The target is a TubC N-terminal docking domain-containing protein from Bacillaceae.

Target sequence: MICSILRQVEQYGSVLSKEGDRLKVENPGALPDLLKQQIRLHKPKLLEYFSLEEQARNSGWLVYPYGECFEKHVALYSYVFIFAEQNDTYTVWRGTWHDNSHPSKEKIIVEMVDLKTALQRAENYVKWFQK

Starting nanobody, numbered sequentially rather than by an antibody scheme: QVQLQESGGGLVQAGGSLRLSCKASGIRSFRNLMTWYRQAPGKERELVALIASETIKNTVDSVKGRFTISRDNVQNTVYLEMNNLKPEDTAVYYCNAYELSRGVDYWGQGTQVTVSS

Computed backbone of the complex, before any changes:
């Protein structure tokens, strides 16, 4: 839902962002009424998403367009990814790349959790890995 | 339905340049290790370049400094910029996607690159 809304807003040439505790829509006249309804209906989730996105960026996560992926480089060859799934759930995965092939030592840390939980579990893994 | 569609191949003189594209649908390129392979007639398919992120990207030694892999996550497309092309670069170039966390491979149909001397 969140990724779909953000993608659709950009497809119509607009931008959705957080400004304080409110949503900001640039060029709202470009958006169809159904999309405006979805934004209003999901306002608390969208605000929470933007807050979590900001926290993730401040913690060194690279955030992909529409929140579809969060990436953190945790060691020379080791990475943690948070992949957006359908229904506003996320999967935390980690992998090691030593060569020009498939990743080694890959592991799913958690699957199908909300973004807040995914970030928490990912950060717990990063802290453990860096001890 | 997953599709990888390569384009941008063609005939070019030695020293020339080409830019290959691999457009993905049914998957997201950032969720995949995206790889370019090539296969010349009578030879085995060989890896050329890979990308999983801006920090997980590389090219094999034989093309290092001449080929550059990049990705546009909005367009869901992976590129291979090939400069200073040589006749030994003549091959069919294939795009592959290895889905992280699920371990599934997808293949494109290939695009022909022919470098004349």
């Amino acid at each position: 839902m969140i990724c779909s809304i953000l993608r659709q807003v950009e497809q119509y040439g607009s931008v959705l962002s957080k400004e304080g505790d409110r949503l900001k829509v640039e060029n709202p006249g470009a958006l169809p009424d159904l999309l405006k309804q979805q934004i209003r209906l999901h306002k608390p989730k969208l605000l929470e998403y933007f807050s979590l996105e900001e926290q993730a960026r401040n913690s060194g996560w690279l955030v992909y367009p529409y929140g579809e992926c969060f990436e953190k480089h945790v060691a020379l060859y080791s990475y943690v990814f948070i992949f957006a799934e359908q229904n506003d759930t996320y999967t935390v995965w980690r992998g090691t790349w030593h060569d020009n092939s498939h990743p080694s030592k890959e592991k799913i840390i958690v699957e199908m959790v909300d973004l807040k939980t995914a970030l928490q579990r990912a950060e717990n893994y990063v802290k453990w890995f860096q001890k | 339905q997953v599709q990888l569609q390569e384009s941008g191949g063609g005939l070019v003189q030695a020293g020339g340049s080409l830019r290959l594209s691999c457009k993905a649908s049914g998957i997201r390129s950032f969720r995949n290790l995206m790889t370019w392979y090539r296969q010349a007639p009578g030879k085995e398919r060989e890896l050329v370049a890979l990308i999983a992120s801006e920090t997980i990207k590389n090219t094999v030694d034989s093309v290092k400094g001449r080929f550059t892999i990049s990705r546009d996550n909005v367009q869901n497309t992976v590129y291979l910029e090939m400069n200073n092309l040589k006749p030994e670069d003549t091959a069919v170039y294939y795009c592959n996607a290895y889905e992280l966390s699920r371990g599934v491979d997808y293949w494109g149909q290939g695009t022909q690159v022919t470098v004349s001397s």

All structures and binding outcomes here are predictions, with no measurements behind them.

If Asp105Ile were made in the binder's CDR3, where the aspartate only grazes target His102, would binding suffer? Yes, predicted binding falls sharply, and the starting design remains the running best. The variant has no reliable placement on the target, a loss that so faint a contact does not explain.

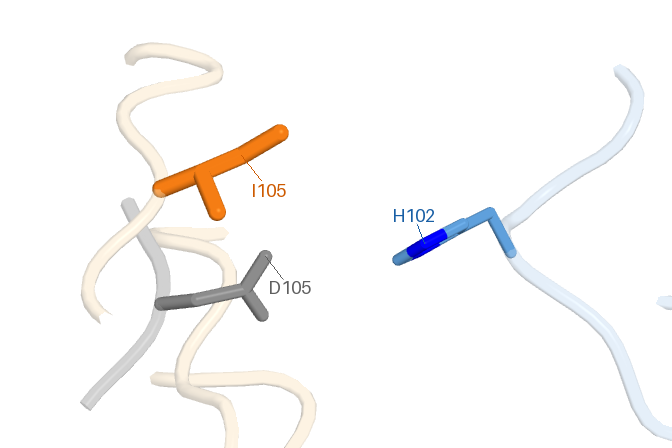
Asp105Ile beside target His102, with the old side chain gray, the new one orange and the target's residues blue. Dashes in these pictures mark polar contacts in a single prediction; the text goes by what most predictions agree on, which may be fewer bonds.

Binder Ile56 rests against target Tyr79, Phe81 and Trp97, while binder Tyr98 lies on target His102 and Pro103 and hydrogen-bonds to Glu106. Is Ile56Val/Tyr98Arg worth making? Probably not; binding is predicted to drop steeply, and no clear binding mode emerges. A smaller hydrophobic group or a lost aromatic ring could be responsible, but this step cannot separate them.

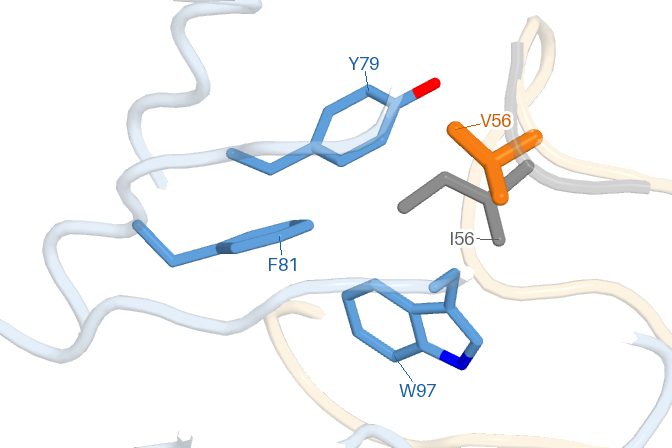
Ile56Val, laid onto the earlier design's pose, with target Tyr79, Phe81 and Trp97.

Would Ser53His/Tyr98Thr, which replaces the same tyrosine and a CDR2 serine hydrogen-bonded to target Glu71, beat the running best? Probably not; it is expected to fall far short. The new contacts are uncertain, but histidine may crowd the serine's site, and threonine is probably too short to reach target Glu106.

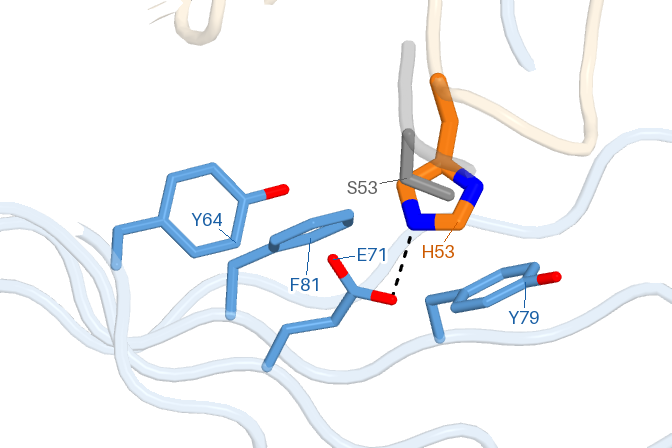
Ser53His with target Tyr64, Glu71, Tyr79 and Phe81.

Tyr98Trp/Leu100Arg enlarges the ring on target His102 and Pro103 and replaces a CDR3 leucine nestled among target Phe83, Trp93, Trp97 and Pro103. Is it helpful, harmful or neutral? Very harmful, by prediction, with no convincing complex. Burying a charge in that nonpolar patch is likely costly, and tryptophan lacks the hydroxyl suited to target Glu106.

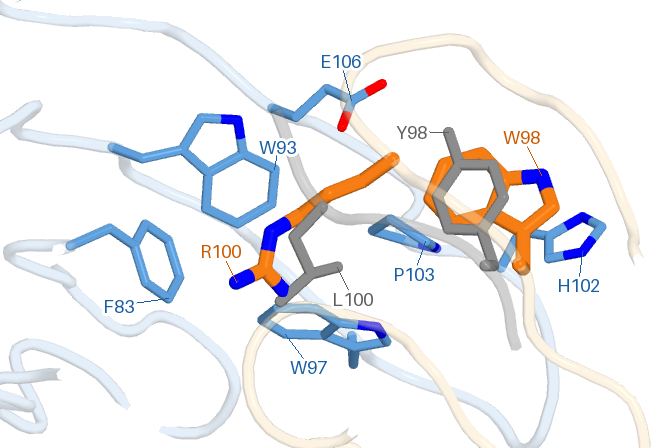
Tyr98Trp/Leu100Arg with target Phe83, Trp93, Trp97, His102, Pro103 and Glu106.

In the binder's CDR1, Arg28 forms a salt bridge with target Glu68 but lies near the like charge of target Arg7. Binder Arg31 leans on target Phe83 and pairs with Glu85. Does Arg28Ser/Arg31Leu help or hurt? It hurts predicted binding badly, leaving the binder's position unresolved. Removing two salt bridges to this acidic stretch is a plausible cause.

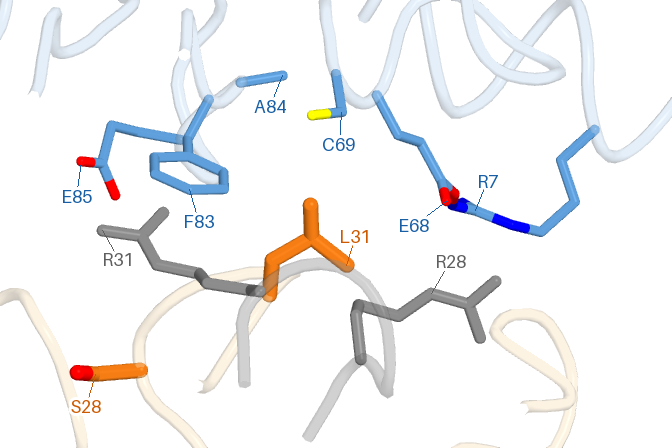
Arg28Ser/Arg31Leu with target Arg7, Glu68, Phe83 and Glu85.

If Phe30Leu/Ser53His were made, replacing the CDR1 ring that meets target Tyr64, Glu68 and Cys69 and the serine bonded to target Glu71, would binding suffer? Yes, it is predicted to suffer greatly, and no dependable contacts can be read. Leucine may cover less surface than the flat ring, though histidine, now in two poor variants, is equally suspect.

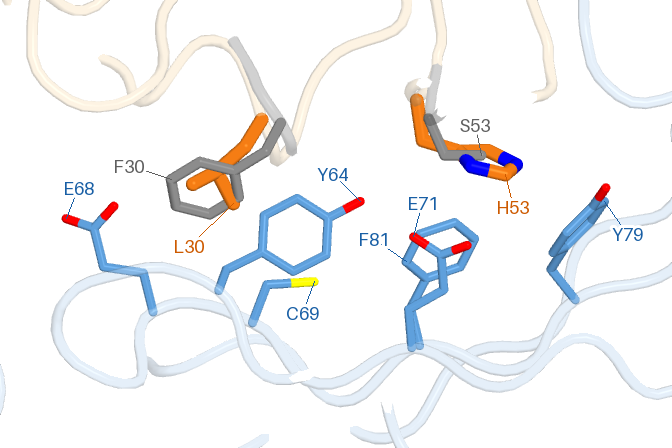
Phe30Leu/Ser53His with target Tyr64, Glu68, Cys69 and Glu71.

Phe30Trp/Tyr98Asn changes the binder rings that sit on target Tyr64 and His102, respectively. Is it worthwhile? Probably not; computed binding is far weaker, with no settled arrangement. Tryptophan may be too bulky and asparagine too small. Every replacement of binder Tyr98 so far accompanies a large loss, but none is made alone.

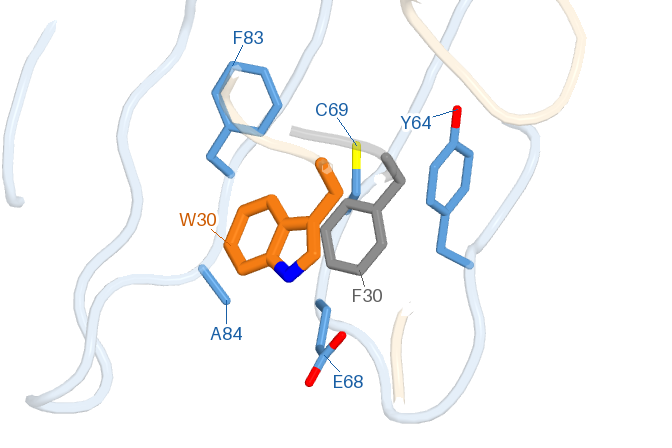
Phe30Trp with target Tyr64, Glu68, Cys69, Phe83 and Ala84.

Assuming Ile56Asp were built, changing the CDR2 side chain against target Tyr79, Phe81 and Trp97, would it outdo the running best? Probably not; it is predicted to trail by a wide margin and finds no credible fit. Aspartate would likely give up its surrounding water for little return among those aromatic rings.

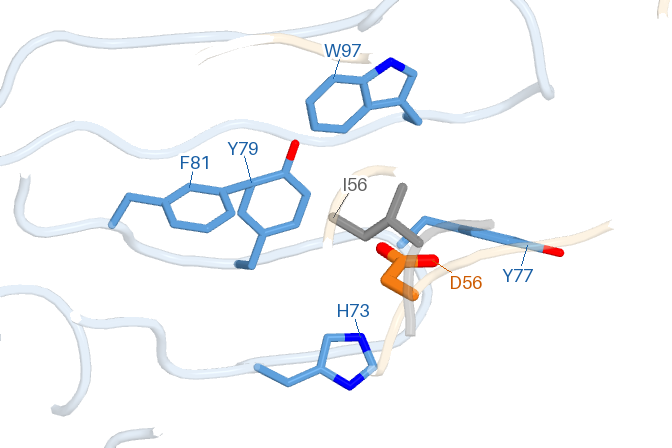
Ile56Asp with target His73, Tyr77, Tyr79, Phe81 and Trp97.

How does Arg31Tyr/Arg102Pro rate, given that binder Arg31 touches target Phe83 and Glu85 while binder Arg102 has no lasting partner? It hurts modelled binding severely, and the interface becomes uncertain. Tyrosine cannot keep the salt bridge, and proline may distort CDR3. The starting design is still the running best.

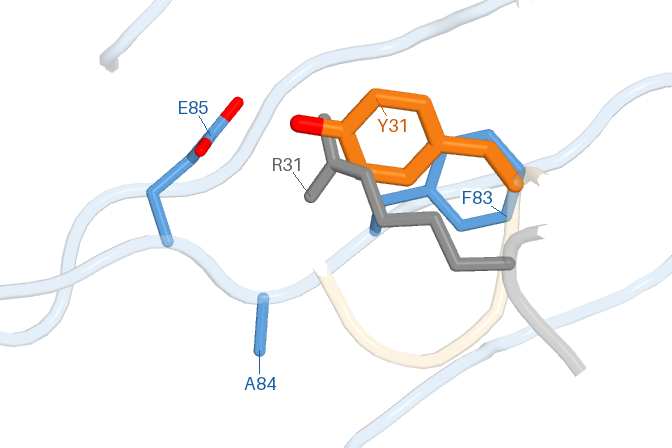
Arg31Tyr with target Phe83, Ala84 and Glu85.

Does Ser101Thr, at a binder CDR3 serine touching target Ile108, help or hurt? It helps predicted binding and is carried forward. The threonine sits against target Phe83 and Trp93 instead, probably because its extra methyl group suits those rings. Binder Phe30 also reaches target Phe83 and binder Leu33 meets the target's own Ser101, while binder Leu50 leaves target Asn100.

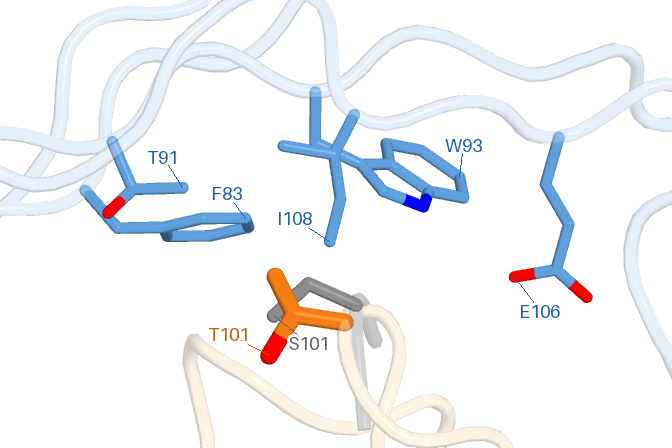
Ser101Thr with target Phe83, Thr91, Trp93, Glu106 and Ile108.

Binder Leu33 now touches target Ser101 and His102, and binder Glu99 has no consistent contact. If Leu33Gln/Glu99Tyr were made, would binding suffer? No, it is predicted to improve, and both replacements join the running best. Gln33 hydrogen-bonds to target Trp97 and the backbone of target Ser101, while Tyr99 finds no stable partner. Binder Leu47, Leu50 and Asn58 pick up contacts with target Asn100, although binder Leu100 loses target Trp97. The glutamine's amide, able to donate and accept hydrogen bonds, offers a likely explanation, but its effect is not isolated.

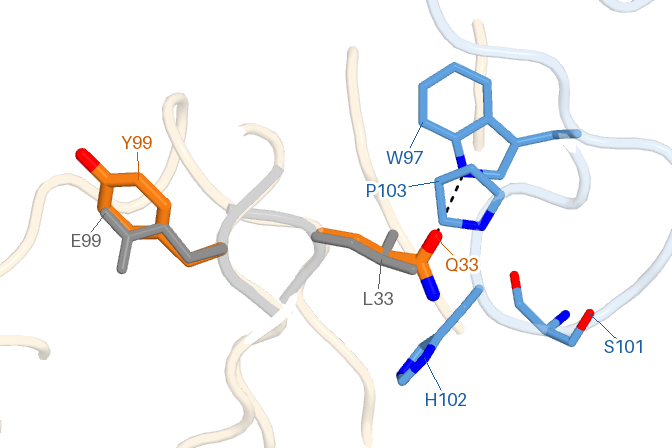
Leu33Gln/Glu99Tyr with target Trp97, Ser101, His102 and Pro103.

Is Ala52Val worth making where the binder's CDR2 alanine touches target Trp97? Not for binding; little change is expected, and alanine stays. Valine meets the same ring. The backbone of binder Thr55 gains a hydrogen bond to target Tyr79 while binder Phe30 loses target Phe83, changes that may offset each other.

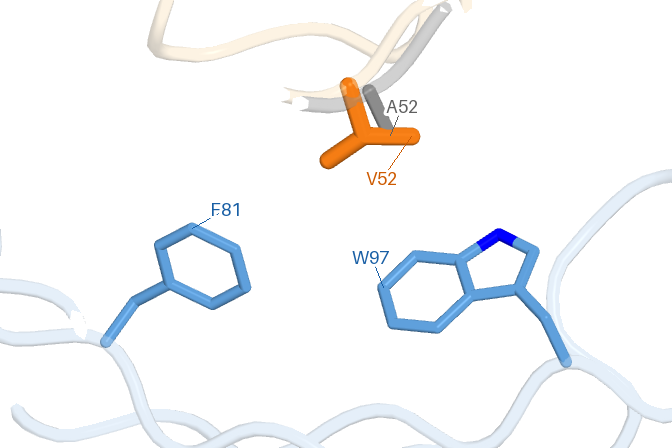
Ala52Val with target Phe81 and Trp97.

Would Ser29Pro/Asn32Tyr, at two CDR1 positions without persistent target contacts, beat the running best? Most likely, yes; predicted binding improves, and both are kept. Neither new side chain holds onto the target, but binder Arg28 gains a hydrogen bond to the backbone of target Ala84, while binder Phe30 parts from target Phe83. The contacts explain little here. The pair may favor a useful loop shape, since proline restricts backbone motion.

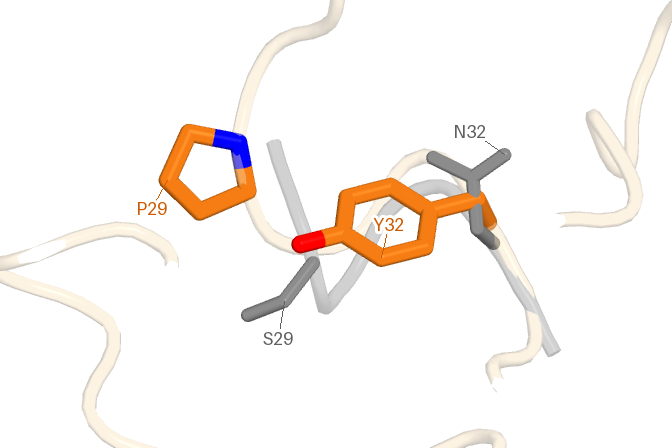
Ser29Pro/Asn32Tyr, with no target residue near enough to be drawn.

Is Ile56Val alone, shortening the side chain against target Tyr79, Phe81 and Trp97, helpful, harmful or neutral? Neutral, by prediction, so isoleucine stays. Valine loses Phe81 but keeps the other two rings, which apparently suffices. This casts suspicion on Tyr98Arg in the earlier pairing, although the binder has changed since then.

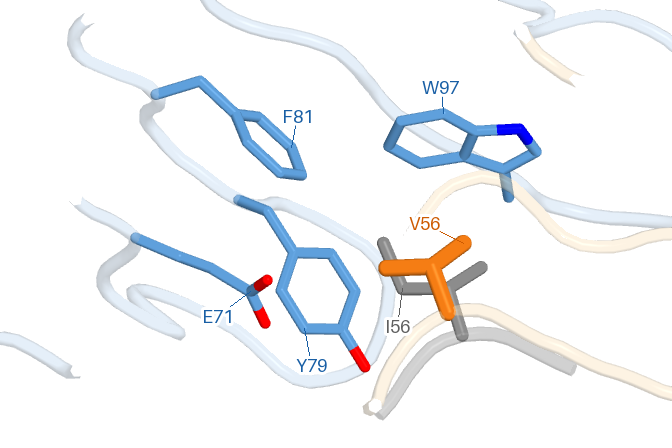
Ile56Val with target Glu71, Tyr79, Phe81 and Trp97.

Binder Arg28 bonds to target Glu68 and Ala84 near target Arg7, and binder Ala52 touches target Trp97. Does Arg28Ser/Ala52Val help or hurt? Neither; computed binding is about even, and the running best stands. Serine hydrogen-bonds to Glu68, and valine keeps Trp97. Binder Ser53 loses contact with target Phe81, and binder Leu100 loses a backbone hydrogen bond to target Trp93. Relief from repulsion by Arg7 may balance the lost interactions. The result also hints that Arg31Leu is the costlier half of Arg28Ser/Arg31Leu, again in a different background.

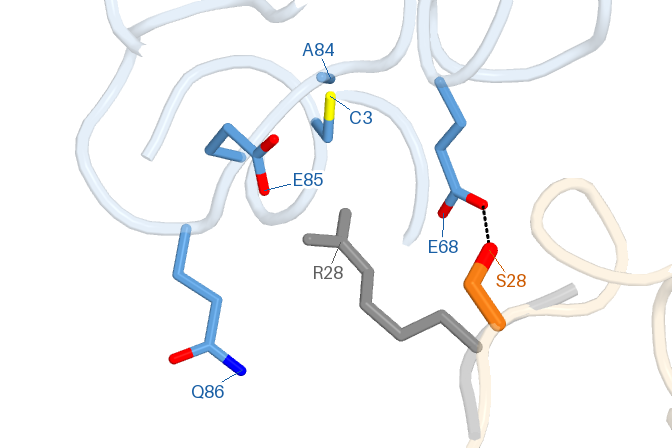
Arg28Ser with target Cys3, Glu68, Ala84, Glu85 and Gln86.

The best design overall carries Ser29Pro/Asn32Tyr/Leu33Gln/Glu99Tyr/Ser101Thr. It is predicted to bind far better than the start, and its interface is modelled with confidence.

Final sequence: QVQLQESGGGLVQAGGSLRLSCKASGIRPFRYQMTWYRQAPGKERELVALIASETIKNTVDSVKGRFTISRDNVQNTVYLEMNNLKPEDTAVYYCNAYYLTRGVDYWGQGTQVTVSS

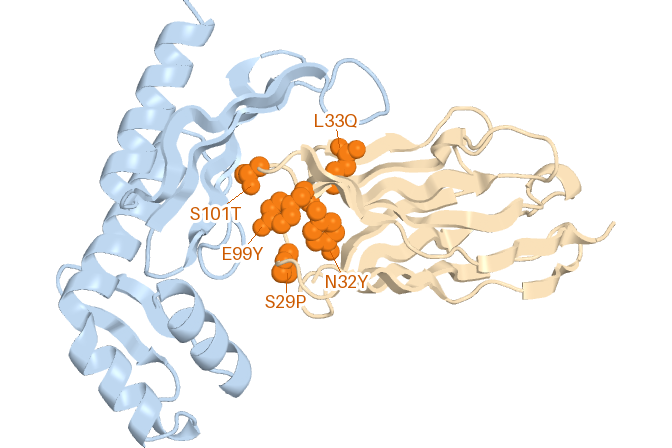
The final complex, with the target pale blue, the binder pale orange and side chains that differ from the start as orange spheres.

The predictions favor a binder that covers the target's aromatic residues with modest, uncharged side chains. That means isoleucine or valine at binder position 56 against target Tyr79 and Trp97, alanine or valine at 52, and binder Leu100 and Thr101 against target Phe83 and Trp93. The binder's own rings are best kept too, with Phe30 on target Tyr64 and Tyr98 on target His102, Pro103 and Glu106.

Around this core, they favor matched polar partners: binder Gln33 for target Trp97 and Ser101, binder Ser53 and Thr55 for target Glu71, binder Asn58 for target Asn100, and binder Asp105 for target His102. Binder Arg31, which ends up paired with target Glu68, appears harder to spare than Arg28. Binder Pro29, Tyr32 and Tyr99 come from favorable pairs, and any benefit from them is probably indirect.

The predictions argue against aspartate at binder position 56 and isoleucine at 105. Arginine at 100, histidine at 53, proline at 102 and replacements of Phe30, Arg31 or Tyr98 also look risky, though that evidence comes only from paired changes to a starting design that may be easy to unsettle.